# Side chain by side chain: a minibinder for a fungal phosphotyrosine phosphatase

The target was a phosphotyrosine phosphatase from Basidiomycota.

Target sequence: MTLSVLVVCLGNICRSPMGEAVLKHVAEQRGIEIHVDSAGTAAYHAGEDPDDRTIATCKKHKVPIKHKARKVKEEDYTTFTHILASDKSNLSNLQYMKPDISTAEIRMWGSYLDGKPIGDPYYGGQDGFEEVYEQCVRYSNAFLDAVTKTDSE

Starting binder, 71 residues: QRLSRGERERERQKKLERRMHAIAFRMLEEKGLHGMMRKLMQADTPEETFRELMKYLAENPDFAEELMRRL

Computed backbone of the complex, before any changes:
């Protein structure tokens, strides 16, 4: 099974571009082949680069990041094997927008580990972005463990 | 070289509009106004989203006042 993962938040400039970059990086370091993209449930940032604080956090950790914000589209539900919501609101809206034909497994990313949401860091300081980064690392490893253990058994 | 005055004003306006959207979505979620959140999410472009938001603010002055306080 080829892994193709869409990471989702509201605006696709803070949480989900960071999550995309981190998951790509963690998978690469583990030698796991994966396709990763990110998108938002709303379009108001479409065409924008990630938030400067997201970019700075990834740069601090030497994790490459390159993305232009976009809204989730109907094709995503069949193009990706997994769609990972950042929080419960993102998950609820992904289910609401789901077309009749949908094959992706749609879950909150934290459900692979501790069941907690990734909080929106937009109004916090740099510490909030560092905390999101650390969550993305933990959730990337938990996700990859879950999807590769199925094959090992 | 620094941005021109006109370029700085355009950049400031864009940042303001983005902050207004982010605050509005958070407020709608906090208030349980999921129908309105989803109406904004039906927009496919930033311009369409902004038009719908401005219409809502004009029709809902208490919400608009709170949003302005959070900026």
């Amino acid at each position: 099974m080829t892994l193709s993962v869409l990471v989702v938040c509201l605006g696709n400039i803070c949480r989900s571009p960071m999550g995309e970059a981190v998951l790509k990086h963690v998978a690469e370091q583990r030698g796991i082949e994966i396709h990763v993209d990110s998108a938002g449930t709303a379009a108001y940032h479409a065409g924008e680069d990630p938030d400067d604080r997201t970019i700075a956090t990834c740069k601090k950790h030497k994790v490459p990041i390159k993305h232009k914000a976009r809204k989730v589209k109907e094709e995503d539900y069949t193009t990706f094997t997994h769609i990972l919501a950042s929080d419960k609101s993102n998950l609820s809206n992904l289910q609401y927008m789901k077309p009749d034909i949908s094959t992706a497994e749609i879950r909150m990313w934290g459900s692979y580990l501790d069941g907690k949401p990734i909080g929106d860091p937009y109004y916090g300081g740099q510490d909030g972005f560092e905390e999101v980064y650390e969550q993305c690392v933990r959730y990337s490893n938990a996700f990859l463990d879950a999807v590769t253990k199925t094959d090992s058994e | 070289q620094r941005l021109s005055r006109g370029e700085r004003e355009r950049e400031r306006q864009k940042k303001l509009e983005r902050r207004m959207h982010a605050i509005a979505f958070r407020m709608l979620e906090e208030k349980g106004l999921h129908g309105m959140m989803r109406k904004l999410m039906q927009a496919d472009t930033p311009e369409e989203t902004f038009r719908e938001l401005m219409k809502y603010l004009a029709e809902n002055p208490d919400f608009a006042e709170e949003l302005m306080r959070r900026l």

Every structure and binding outcome here came from prediction, and none was measured.

## 1. E to I at position 29

The binder's E29, in helix 1, only grazed the target's S89. After its replacement with isoleucine, the binder was predicted to hold on far more loosely than the starting design, which stayed the parent.

The variant could not be placed on the target with confidence. A branched hydrocarbon may suit this polar spot poorly, but so faint an original contact does not explain the size of the loss.

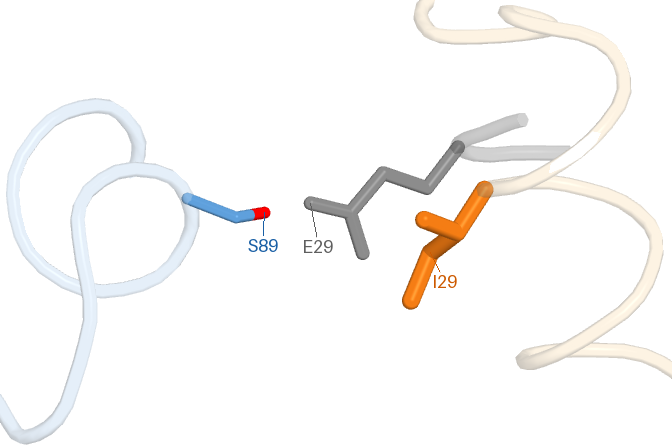
E to I at position 29 near the target's S89, with the old side chain in gray, the new one in orange and target residues in blue. The close-ups each come from a single predicted structure, whose polar contacts are dashed; the text goes by what most predictions agree on, which may be fewer bonds.

## 2. M to Q at position 36, M to L at position 41

Both replacements fell in helix 2. M36 had no lasting contact with the target, while M41 rested against the target's T41, A42 and N93 and hydrogen-bonded to K71 through its backbone. The predicted effect was a tighter hold, and this variant became the parent.

Q36 stayed clear of the target, L41 kept methionine's contacts, and the binder's E29 gained a hydrogen bond to S89. The less flexible leucine may fill the site more economically, though neither replacement was tried alone.

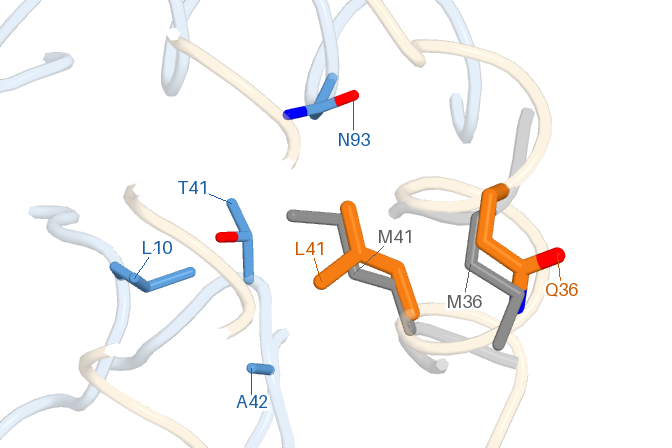
M to L at position 41 and M to Q at position 36, with the target's L10, T41, A42 and N93.

## 3. R to M at position 26, R to F at position 38

In the parent, R26 of helix 1 leaned on the target's Y123. R38 of helix 2 hydrogen-bonded to the target's S92 and N93 and lay against Y96. This variant was expected to bind more weakly than the parent and was dropped.

M26 still met Y123, and F38 touched N93 and Y96. A phenyl ring cannot replace arginine's hydrogen bonds, so their loss was the likelier cause.

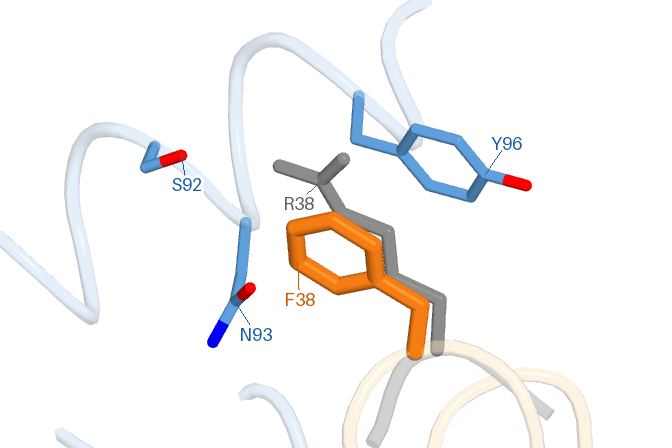
R to F at position 38, with the target's S92, N93 and Y96.

## 4. R to L at position 19, E to K at position 29

In helix 1, R19 brushed the target's Y122 and Y123, and E29 hydrogen-bonded to its S89. With leucine and lysine in their places, the modelled grip loosened, and the parent was kept.

L19 remained at the fringe of both tyrosines. K29 traded the hydrogen bond for packing against S89 and a salt bridge to the target's D87. An exposed salt bridge often earns little in water, although either replacement could have caused the decline.

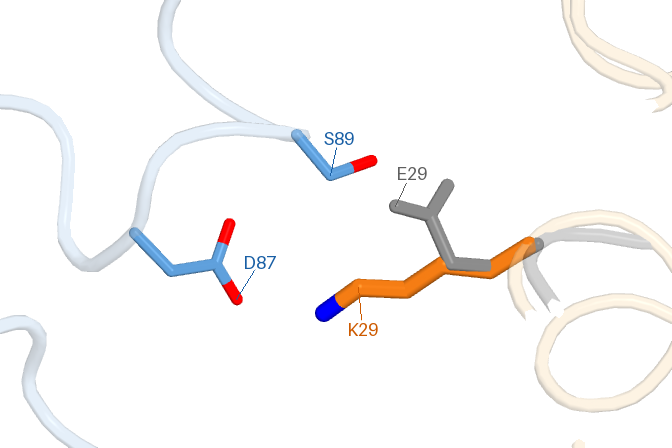
E to K at position 29, with the target's D87 and S89.

## 5. R to K at position 38, Q to I at position 42

R38 engaged the target's S92, N93 and Y96, while Q42, further along helix 2, hardly reached K71. After both replacements, the binder was predicted to hold on much more loosely than the parent, so neither was kept.

K38 preserved arginine's contacts, and I42 made a backbone hydrogen bond to K71, leaving the drop unexplained. Lysine's smaller tip might bridge its partners less securely, or the branched isoleucine might strain the end of the helix.

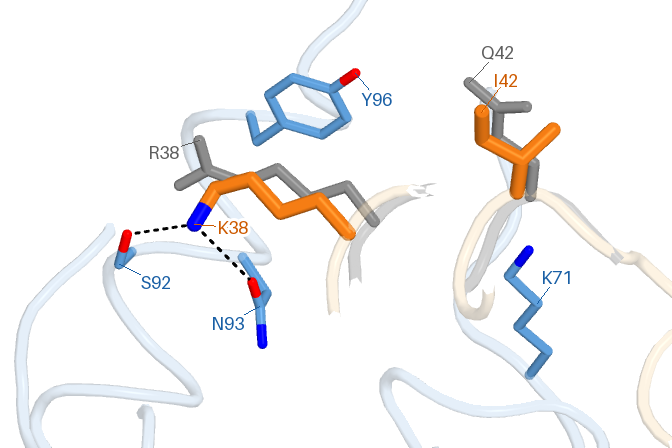
R to K at position 38 and Q to I at position 42, with the target's K71, S92, N93 and Y96.

## 6. I to V at position 23

I23, in helix 1, lay against the target's Y123 and formed a backbone hydrogen bond with it. Shortening it to valine made the computed hold neither tighter nor looser, and the parent stood.

V23 still touched the tyrosine, but the hydrogen bond was gone. A modest hydrophobic contact was apparently enough here.

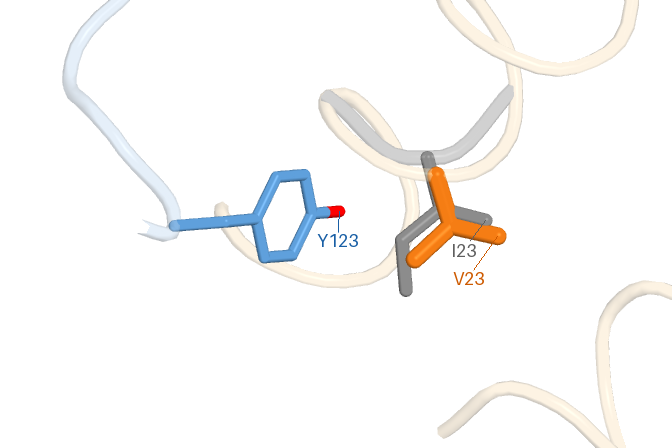
I to V at position 23, with the target's Y123.

## 7. F to A at position 25, D to Q at position 44

F25 of helix 1 nestled among the target's L10, A42 and Y44. The binder's D44, in the loop after helix 2, formed a salt bridge with the target's K71. This variant was expected to bind far more weakly than the parent and was discarded.

No reliable bound arrangement emerged. Removing the ring probably emptied a hydrophobic patch just as glutamine removed the charge pairing, and the two costs could not be separated.

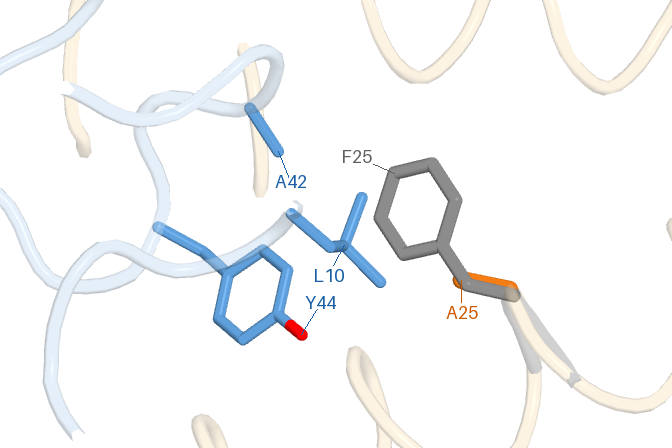
F to A at position 25, laid onto the parent's pose, with the target's L10, A42 and Y44.

## 8. Q to A at position 42

Q42, at the end of helix 2, made only glancing contact with the target's K71. With alanine there, the predicted grip neither tightened nor loosened, and glutamine was retained.

Alanine skimmed K71 in the same way. The glutamine side chain seemed to contribute little, and alanine sits comfortably in a helix.

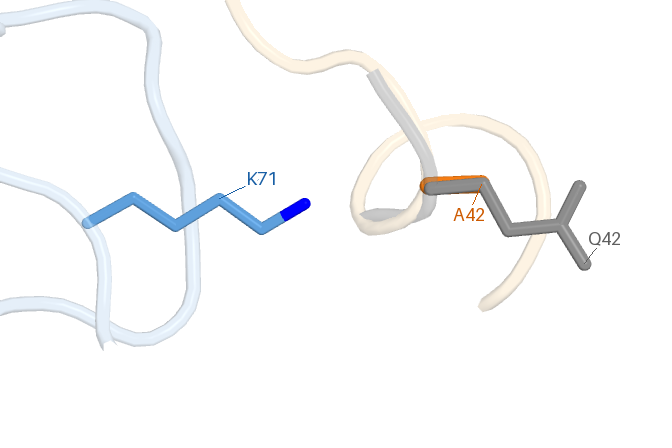
Q to A at position 42, with the target's K71.

## 9. H to M at position 21

H21, in helix 1, sat against the target's Y44. After the switch to methionine, the binder was predicted to hold on more tightly than the parent, and this variant took its place.

M21 met the same tyrosine. The binder's A22 now touched it too, and R18 gained a hydrogen bond to its backbone. A flexible, nonpolar chain probably moulds to the ring better than a rigid, polar histidine.

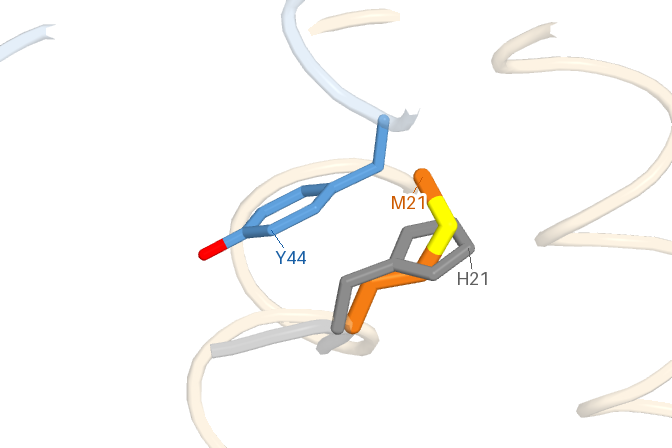
H to M at position 21, with the target's Y44.

## 10. M to W at position 21, T to L at position 49

M21 in helix 1 and T49 in helix 3 both touched the target's Y44. The computed effect of enlarging both was a much looser hold, so the parent stayed.

W21 and L49 still reached the tyrosine, but it lost its contact with the binder's A22 and its backbone hydrogen bond with R18. One or both larger side chains may have crowded it.

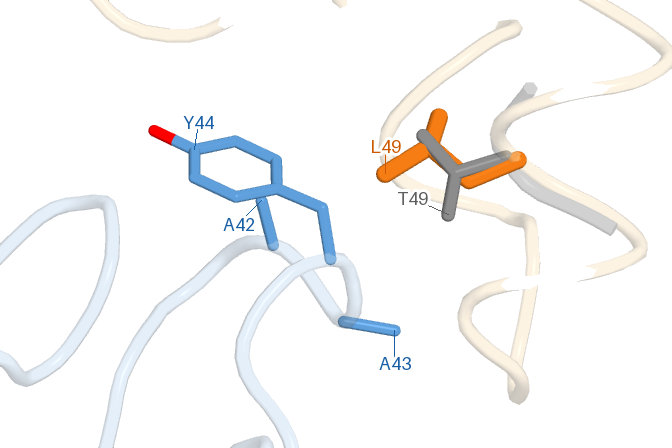
T to L at position 49, with the target's A42, A43 and Y44.

## 11. T to S at position 49

This time T49, the helix 3 contact with the target's Y44, was replaced alone. The serine variant was expected to bind more strongly than the parent and became the new one.

S49 still lay against Y44, and shedding a methyl group may have given the ring room to settle. The binder's A22 contact with Y44 and R18 bond to its backbone disappeared here as well, so neither seemed essential.

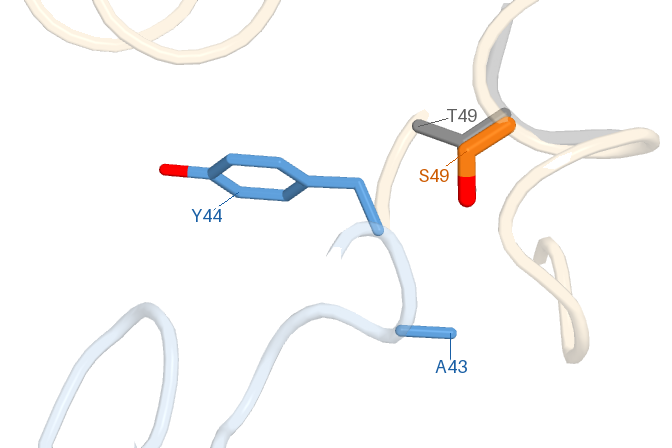
T to S at position 49, with the target's A43 and Y44.

## 12. P to W at position 46

The binder's P46, at the start of helix 3, fitted against the target's Y44 and A46. With tryptophan there, the modelled grip loosened sharply, and proline stayed.

W46 touched Y44 but not A46, and the binder's S49 came off Y44. R18 regained its hydrogen bond to the Y44 backbone but stopped packing against the target's E48. The large ring probably wedged helix 3 away from this target loop.

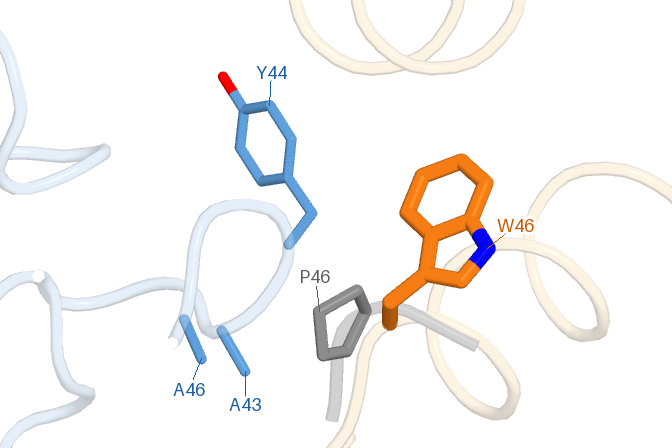
P to W at position 46, with the target's A43, Y44 and A46.

## 13. M to L at position 37, P to F at position 46

M37 of helix 2 lightly touched the target's S89 and N93, and P46 met its Y44 and A46. After these replacements, the binder was predicted to hold on far more loosely than the parent, and both were rejected.

L37 grazed only N93. F46 missed A46, while the binder's R18 and S49 lost their packing against Y44. The resemblance to the tryptophan variant pointed to bulk at position 46, or the loss of proline's rigidity, without clearing L37.

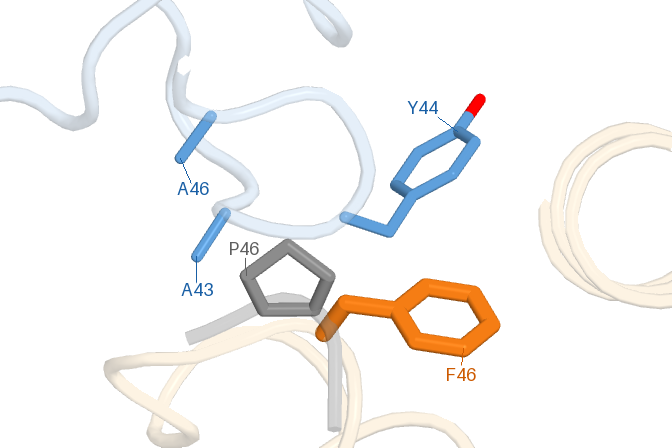
P to F at position 46, with the target's A43, Y44 and A46.

## 14. E to Y at position 29, R to K at position 38

E29 hydrogen-bonded to the target's S89, and R38 bonded to S92 and N93 while resting on Y96. The predicted effect of the pair was a looser hold, leaving the parent in place.

Y29 touched S89 without bonding to it. K38 kept N93 and Y96 but lost S92. Lysine may be an incomplete substitute for arginine's broad, planar tip, though tyrosine could have shared the blame.

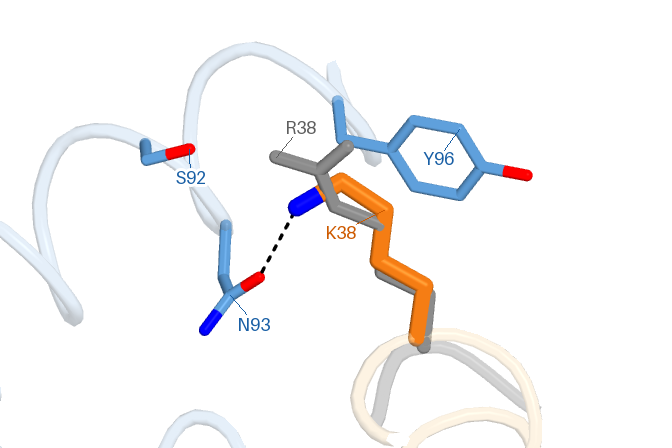
R to K at position 38, with the target's S92, N93 and Y96.

## 15. R to A at position 26

R26 reached from helix 1 to the target's Y123. The alanine variant was expected to bind on par with the parent and was not carried forward.

A26 made no persistent contact. The binder's R18 gained a hydrogen bond to the backbone of the target's Y44 and lost its packing against E48. R26 thus looked dispensable, which strengthened the case against F38 in variant 3.

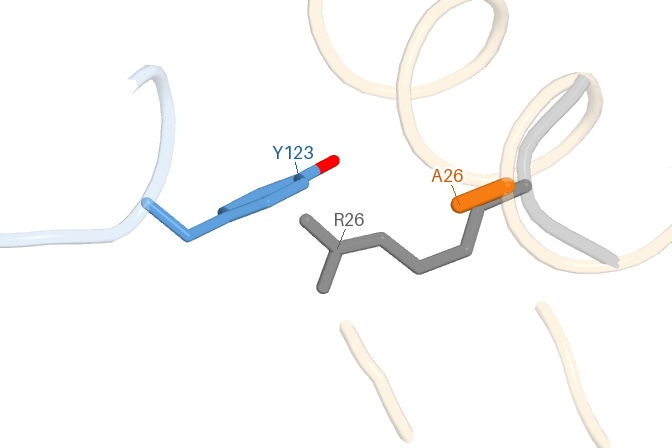
R to A at position 26, with the target's Y123.

## 16. E to N at position 29

E29, hydrogen-bonded to the target's S89, was next replaced with the shorter, neutral asparagine. The computed grip neither tightened nor loosened, and the parent kept its glutamate.

N29 only skirted S89, so neither the bond nor the negative charge appeared necessary. Given the variants carrying isoleucine, lysine and tyrosine, a modestly sized polar residue may matter more than any particular contact.

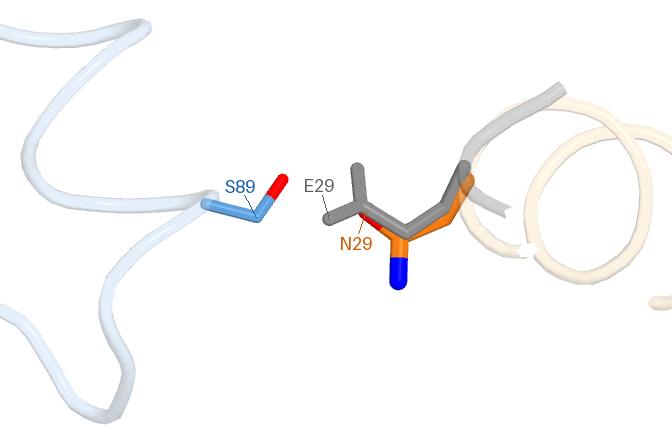
E to N at position 29, with the target's S89.

## 17. L to A at position 41, D to G at position 44

The binder's L41 sat against the target's T41, A42 and N93, with its backbone bonded to K71, and the binder's D44 paired with K71's charge. After both were trimmed, the binder was predicted to hold on much more loosely than the parent, which was retained.

A41 kept only the target's A42 and the backbone bond, while G44 merely brushed the target's A43. The binder's R38 lost its bond to N93, its A43 lost a backbone bond to K71, and its R18 left Y44. E29 also sat near the target's like-charged D87. An underfilled site, a missing salt bridge and a floppier loop could all have contributed.

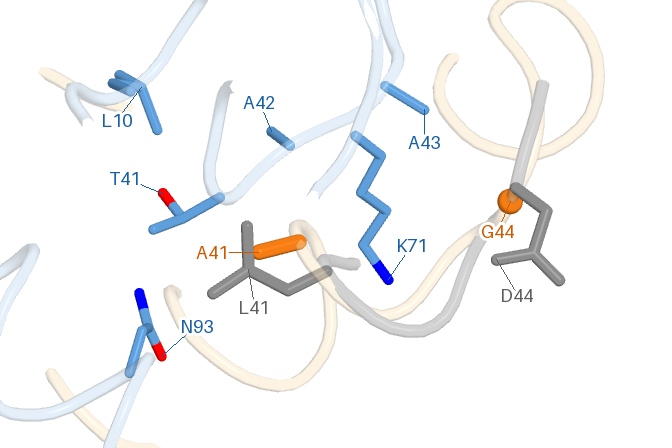
L to A at position 41 and D to G at position 44, with the target's L10, T41, A42, A43, K71 and N93.

## 18. L to Y at position 41

Here L41, packed against the target's T41, A42 and N93, was replaced alone. The modelled effect of tyrosine was a far looser hold, and leucine stayed.

Y41 kept leucine's contacts, reached the target's L10 and hydrogen-bonded to N93. However, the binder's R38 lost its bonds to S92 and N93, and Q42 lost a backbone bond to K71. The ring seemed too large, gaining contacts at its neighbours' expense.

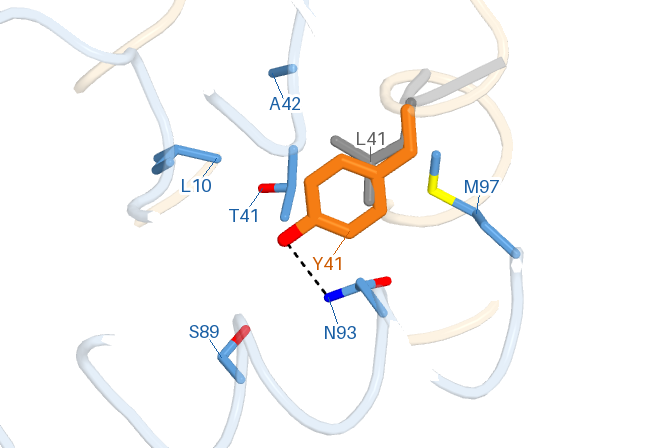
L to Y at position 41, with the target's L10, T41, A42, S89, N93 and M97.

## 19. R to E at position 38

This replacement reversed the charge of R38, the helix 2 partner of the target's S92, N93 and Y96. The variant was expected to bind more weakly than the parent and was set aside.

E38 still lay against Y96 but bonded to neither S92 nor N93. Glutamate is shorter and cannot donate hydrogen bonds when charged, so arginine's reach and donor groups probably mattered.

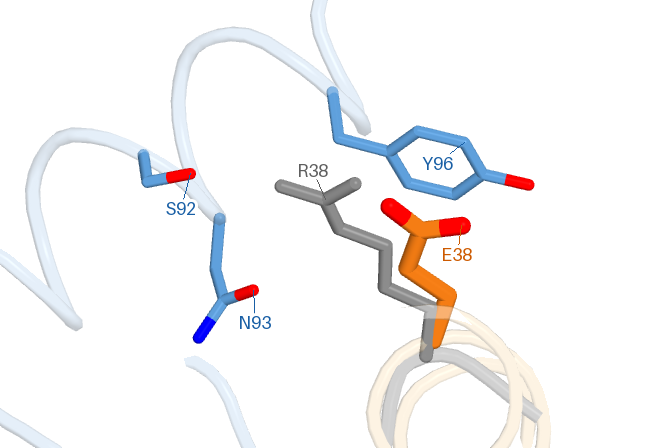
R to E at position 38, with the target's S92, N93 and Y96.

## 20. The final design and what the target wants

The best design was variant 11, carrying H to M at position 21, M to Q at position 36, M to L at position 41 and T to S at position 49. Its interface was modelled with confidence, and it was predicted to bind far better than the starting design.

Final sequence: QRLSRGERERERQKKLERRMMAIAFRMLEEKGLHGQMRKLLQADTPEESFRELMKYLAENPDFAEELMRRL

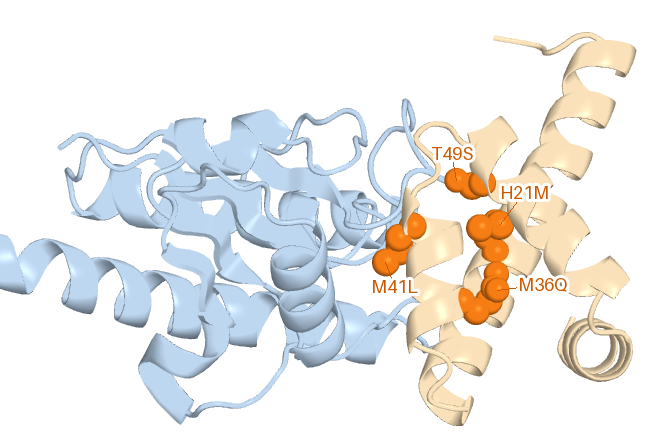
The final complex, with the target in pale blue, the binder in pale orange and the side chains that differ from the start as orange spheres.

The predictions favored a close, uncrowded fit around the target's Y44: flexible methionine at binder position 21, proline at 46 and small serine at 49. They also favored keeping F25 against the target's L10, A42 and Y44, and the binder's D44 paired with K71, although those two were only replaced alongside other residues. The binder's R18 formed a salt bridge with E48 but was never varied.

On helix 2, the predictions favored a medium-sized hydrophobic residue such as leucine at 41, and arginine at 38 to span the target's S92, N93 and Y96. At the edges, they tolerated valine at 23, alanine at 26 or 42, and glutamate or asparagine at 29.

They argued against aromatic rings at 41 and 46, isoleucine at 29, giving up R38, enlarging 21 and 49 together, and shrinking 41 and 44 together. Added contacts alone were a poor guide, since a bigger side chain could make them while disturbing those around it.